Edits to a minibinder against the B1 protein-like target from Battus philenor

The target was the B1 protein-like sequence from Battus philenor: MLYFVVLLSMIAVAYGGTDGRPVVHLPKAVFEVINQAKVDCLKEKGLSDEIGEKFLKLDFTPDAGMKTFSYCLARKTNYCDDDGHFSDSFITLFGDHKSKDEIQKVVDKCNKIKKDTTTNTFFDVMVCFFKDTPVLVLP

The starting binder was: SLDEGIEELIEIIKELIEKLIEAIKNGASEDKIRFIKGMIDQYTFSLNILLQRKAAREAAEQQQ

Predicted structure:
């Protein structure tokens, strides 16, 4: 009994990538668009599939590969601008969620970050958002 | 599948257009109207990506 409960909890964490926060699940079509951009970015940037897998689990290690991938993906999907900040389109991932205003406040706060490159800027903006957001977005 | 994704996006966009028309009729705020338009714009962007992929798939299938 105990091992089964512990195992299910570990599986749920691995699949959901949650830490107890509410999750908005993407429409299948939106996830398919993100997946296609992921494949394109990994190929275009010469990156291993593992980086894409880590990204989908919200495992944002601060290495050059992850930073390059994250920016490429966000640009191809229109979720960030060419300054490395979330675009106005990013909030639409959450639909008309009841916490939309609170989510937008986190976006605005994180978008104040500016680093030496757009790639470093976006990585820090993204990590800031996923750290502070009241709601997670997952497939 | 790609075809299922395209159909899903078309339905989402259709529902948002209906919601936009209703919001305008009811005198909703400029912020609400802008938000609905923004969702339509982003879902249309996503639809165009899938339509481009479908065209590429069909071209590749014809070359087999």

All structures and binding effects described here were computed, and would need experiments to confirm them.

1. In our computational screen, Q42V was predicted to weaken binding relative to the starting design. Gln42, on the binder's second helix, had hydrogen-bonded to the target's Asn78, Ser89 and Thr77 backbone while resting against Tyr79. Valine still touched target Ser89 and Thr92, but its side chain cannot form hydrogen bonds, which probably explained the loss. The edit was dropped.

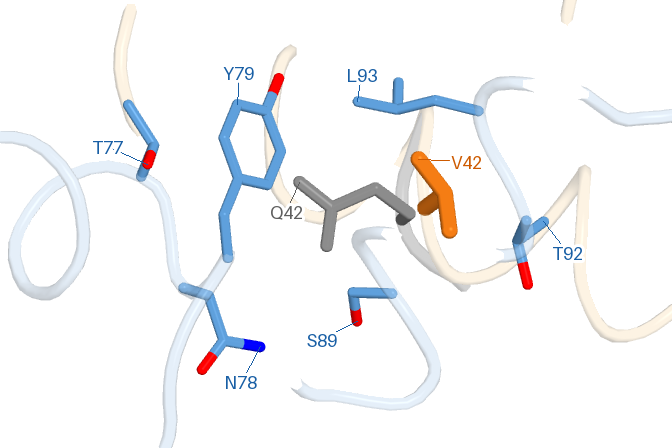
Q42V, with the old side chain in gray, the new one in orange, and target Thr77, Asn78, Tyr79, Ser89 and Thr92 in blue. Here and below, any dashes link polar atoms that lie close in one sampled model; the discussion ignores those that don't recur across predictions.

2. In terms of predicted binding, Q42S made the binder far inferior to the running best, still the starting design. The mutant could not be placed reliably on the target, so its contacts were unknown. Serine is polar, but was presumably too short to reach glutamine's partners.

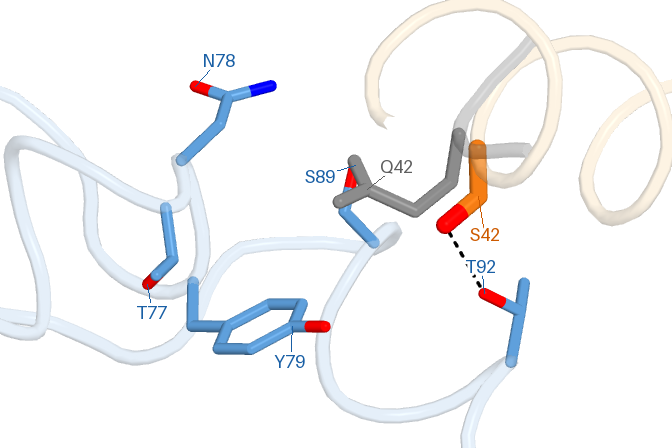
Q42S beside target Thr77, Asn78, Tyr79, Ser89 and Thr92.

3. With F35L+Q42P, the binder was expected to bind much worse, and no dependable bound arrangement emerged. Proline lacks glutamine's hydrogen-bonding groups and tends to disrupt helices, making it the likelier culprit, although this mutant did not separate the two edits. Neither was kept.

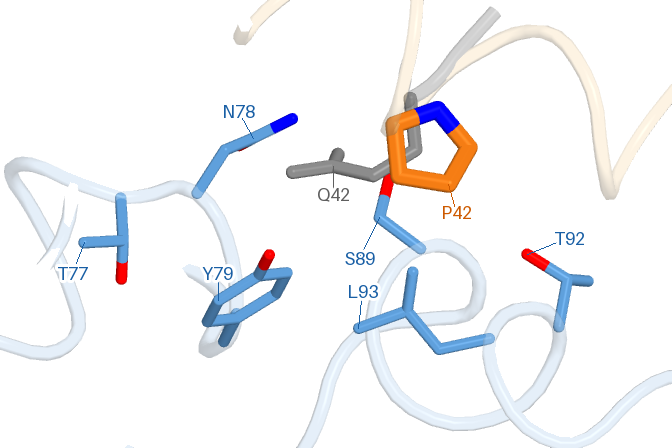
Q42P with target Thr77, Asn78, Tyr79, Ser89 and Thr92.

4. F35L+I49L was predicted to strengthen binding, and this second-helix pair became the running best. Binder Phe35 had lain against target Ile91, Gly95, Asp96 and Lys100, of which the smaller leucine retained Gly95 and Asp96. Binder Ile49 had packed against target Val33, whereas Leu49 only grazed Val33 and Lys76. Meanwhile, binder Ser46 met target Val33, binder Leu50 met target Glu32, and binder Gln42 left target Thr92. The helix may have settled more favorably, but neither edit could be credited from this mutant alone.

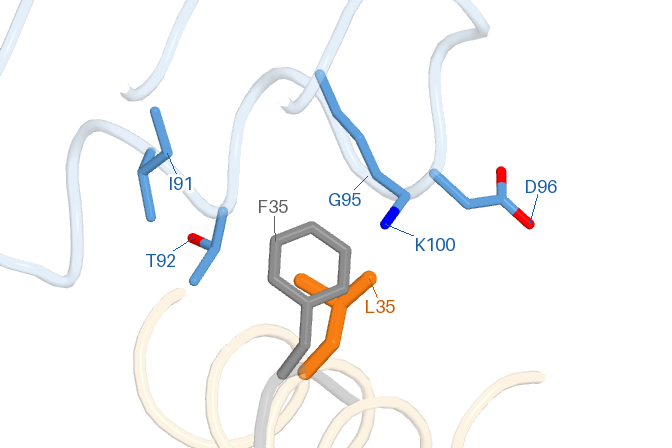
F35L among target Ile91, Thr92, Gly95, Asp96 and Lys100.

5. For modelled binding, E8I+I12H left the binder far behind the running best. On the first helix, Ile8 touched target Lys28 and Ala29 but lacked the hydrogen bond that Glu8 had made to the Ala29 backbone. His12 found no lasting partner, where Ile12 had rested on target Pro27. Either loss could have mattered, and a salt bridge gained between binder Glu4 and target Lys28 did not compensate.

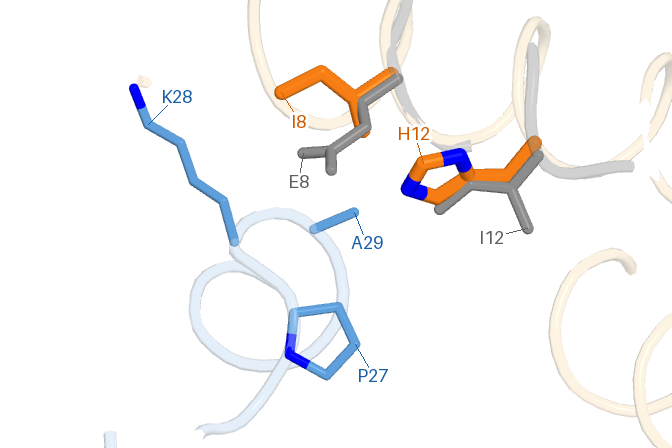
E8I+I12H next to target Pro27, Lys28 and Ala29.

6. With L35R, the binder was expected to bind far worse. Arginine traded leucine's packing against target Gly95 and Asp96 for a salt bridge to Asp96, and binder Lys19 also paired with that aspartate. However, the arginine sat near the positive charge of target Lys100, and binder Met39 lost contact with target Gly95. Repulsion and poorer packing plausibly outweighed the salt bridges, and leucine stayed.

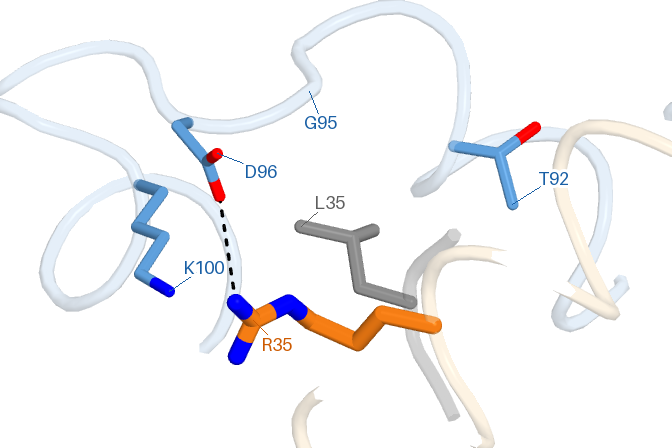
L35R with target Thr92, Gly95, Asp96 and Lys100.

7. In the screen, L2E+L35R was predicted to weaken binding greatly. Binder position 2, at the start of the first helix, only brushed target Glu32 with either side chain. Arg35 again approached target Lys100, now without a salt bridge, and binder Met39 again left target Gly95. Given the previous mutant, arginine was probably enough to explain the result.

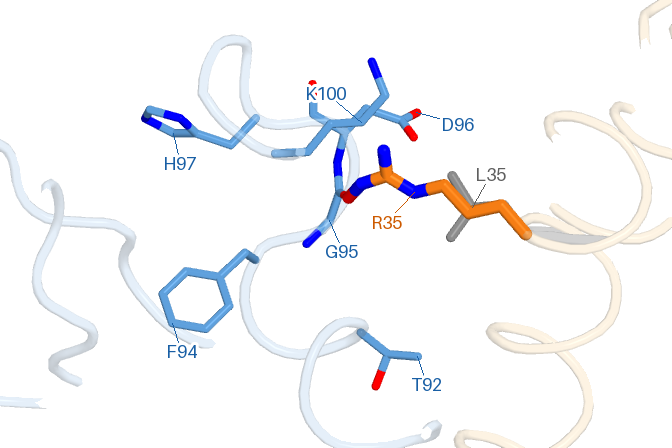
L35R near target Phe94, Gly95, Asp96, His97 and Lys100.

8. In predicted binding, L35Q was far inferior to the running best. Glutamine hydrogen-bonded to target Asp96, which also gained a salt bridge from binder Lys32. Yet leucine's packing was gone, as was the contact between binder Met39 and target Gly95. Since glutamine is neutral, charge repulsion could not be the whole problem at this position, and nonpolar packing seemed to matter more than polar bonds.

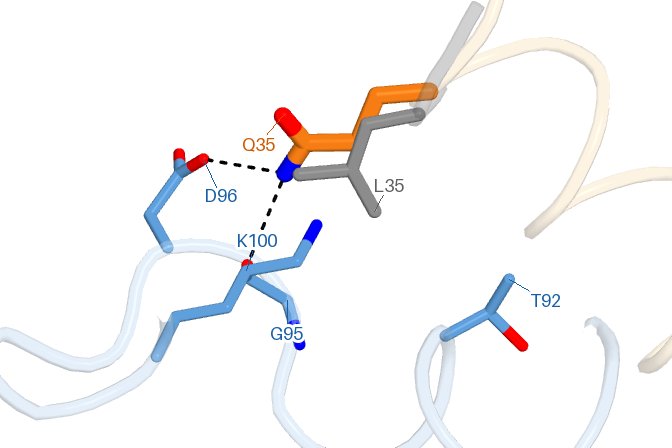
L35Q beside target Thr92, Gly95, Asp96 and Lys100.

9. With G38K, the binder was expected to bind about equally well, so the edit was not carried forward. Gly38, on the second helix, had skimmed target Thr92, and lysine made only glancing contact with Thr92 and Asp88. Nearby packing shifted, but no salt bridge formed. The position apparently had room for a long side chain without rewarding this one.

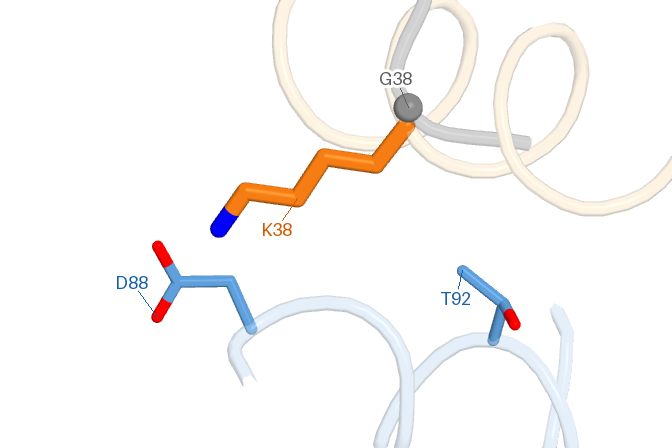
G38K with target Asp88 and Thr92.

10. I12L was predicted to leave binding essentially unchanged, and Ile12 was retained. Leucine covered target Pro27 as isoleucine had, suggesting that either aliphatic shape suited the nonpolar ring. Gains and losses elsewhere, including a new salt bridge from binder Lys32 to target Asp96, brought no net benefit.

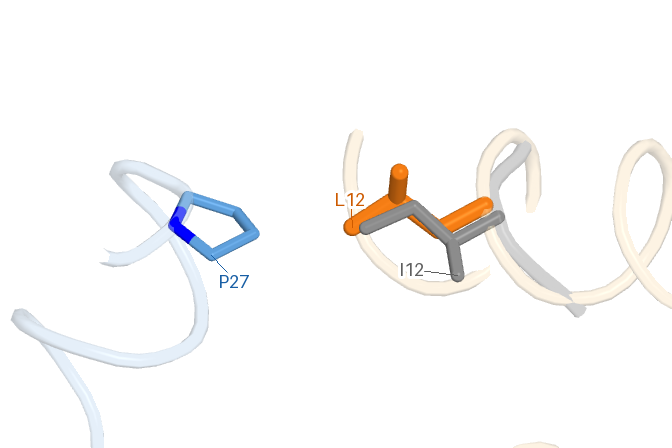
I12L next to target Pro27.

11. In terms of computed binding, Y43L made the binder inferior to the running best. Tyr43, on the second helix, had lightly touched target Pro27 and Val30, while leucine grazed only Val30. Binder Leu35 also lost target Gly95, and binder Leu50 lost target Glu32. The aromatic ring may have filled more useful space than its faint contacts implied.

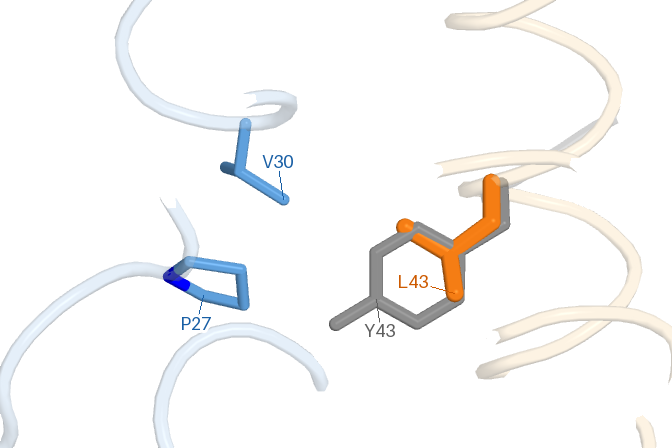
Y43L beside target Pro27 and Val30.

12. With L35K, the binder was expected to bind much worse. Lysine gave up leucine's packing and placed a positive charge near target Lys100. Although binder Lys19 paired with target Asp96, binder Met39 lost target Gly95, as it had with every polar replacement at position 35. This supported the idea that a nonpolar side chain there helped seat the next helical turn.

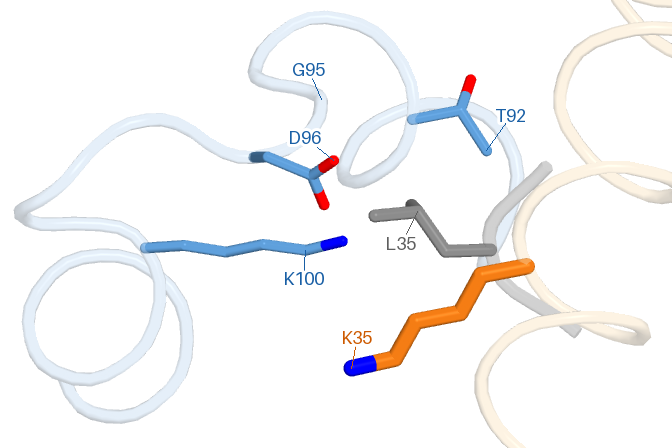
L35K among target Thr92, Gly95, Asp96 and Lys100.

13. In our screen, Y43M was predicted to weaken binding, and tyrosine stayed. Methionine packed more closely against target Val30 but lacked tyrosine's light touch on Pro27, and binder Leu35 and Leu50 lost the same contacts as with Y43L. Both replacements suggested a preference for tyrosine's size or shape, though the contacts did not settle why.

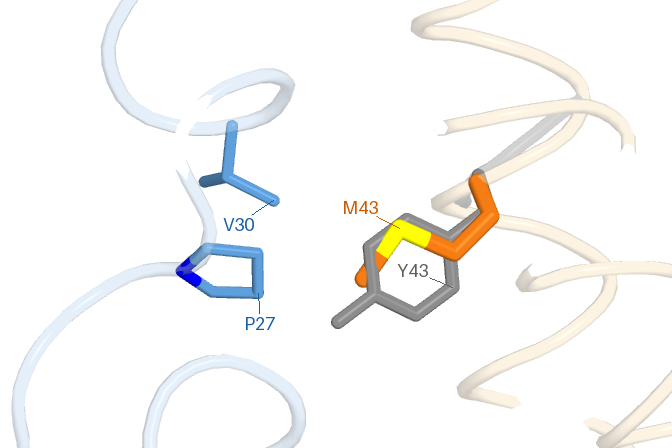
Y43M with target Pro27 and Val30.

14. For predicted binding, the reversion L49I fell below the running best. Isoleucine restored firmer contact with target Val33, but binder Ser46 lost its own contact there. Binder Lys32 and Tyr43 gained interactions with target Asp96 and Pro27, respectively, without offsetting the decline. This mutant isolated a benefit from Leu49, which was kept. Leucine favors helices more than isoleucine does, and may also have let Ser46 approach the target.

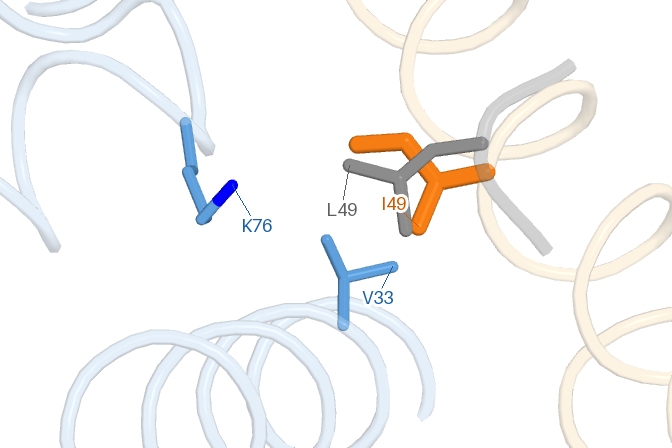
L49I near target Val33 and Lys76.

15. With G5Y, the binder was expected to bind better, and this mutant became the running best. Gly5, on the first helix, had scarcely reached target Ala29, whereas tyrosine spread across Lys28, Ala29 and Glu32. Binder Glu8 also gained a hydrogen bond to the target's Lys28 backbone. The added coverage probably drove the gain. Binder Leu35 and Leu50 lost target Gly95 and Glu32 here too, so those losses alone were a doubtful explanation for the position 43 results.

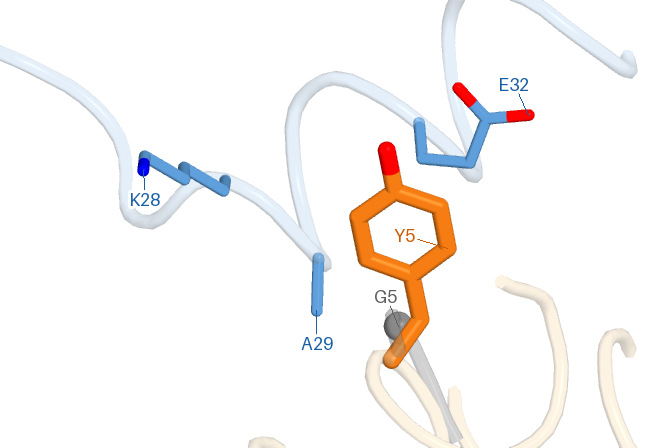
G5Y beside target Lys28, Ala29 and Glu32.

16. S46N was predicted to strengthen binding and was kept. Both serine and asparagine at this second-helix position rested against target Val33, while binder Gln42 stopped packing against target Ser89 but still hydrogen-bonded to it. Asparagine may have filled the space better, but the contacts did not explain the improvement.

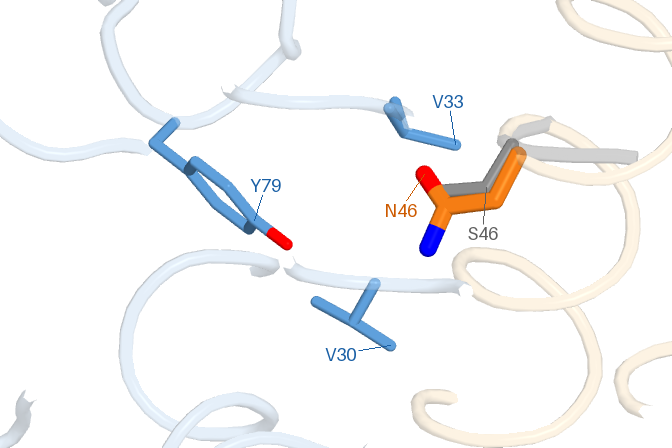
S46N with target Val30, Val33 and Tyr79.

The best design overall carried G5Y+F35L+S46N+I49L. It had a confidently modelled interface and was predicted to bind far better than the starting binder.

Its sequence was: SLDEYIEELIEIIKELIEKLIEAIKNGASEDKIRLIKGMIDQYTFNLNLLLQRKAAREAAEQQQ

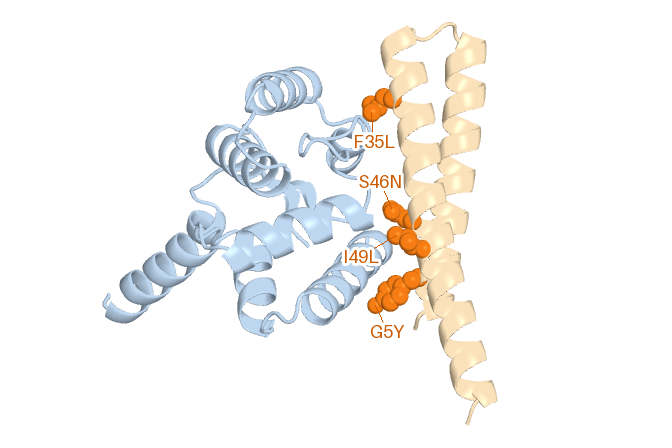
The final complex, with the target in pale blue, the binder in pale orange, and side chains that differ from the start as orange spheres.

On the binder's first helix, the predictions favored covering the target's Pro27 to Glu32 stretch, with tyrosine at position 5 and isoleucine or leucine at 12. Binder Leu9 lay against target Ala29, and binder Glu8 hydrogen-bonded to the target backbone, although neither was tested alone. On the second helix, they favored Gln42 for its hydrogen bonds to target Thr77, Asn78 and Ser89, and Tyr43 facing target Val30. Near target Val33, they preferred asparagine to serine at binder position 46 and leucine to isoleucine at 49. Position 35 called for a nonpolar side chain despite the target's nearby Asp96 and Lys100.

The rest of the final interface came from binder residues that were never varied: Met39 on target Thr92 and Gly95, Phe45 on target Thr77 and Asn78, Leu50 on target Val33, and Arg53 against target Gln36 with a salt bridge to Asp40. The predictions argued against arginine, lysine or glutamine at binder position 35, valine, serine or probably proline at 42, leucine or methionine at 43, and the pair E8I+I12H. They also gave no reason to trade packing for salt bridges to target Asp96, which repeatedly appeared without any gain in predicted binding.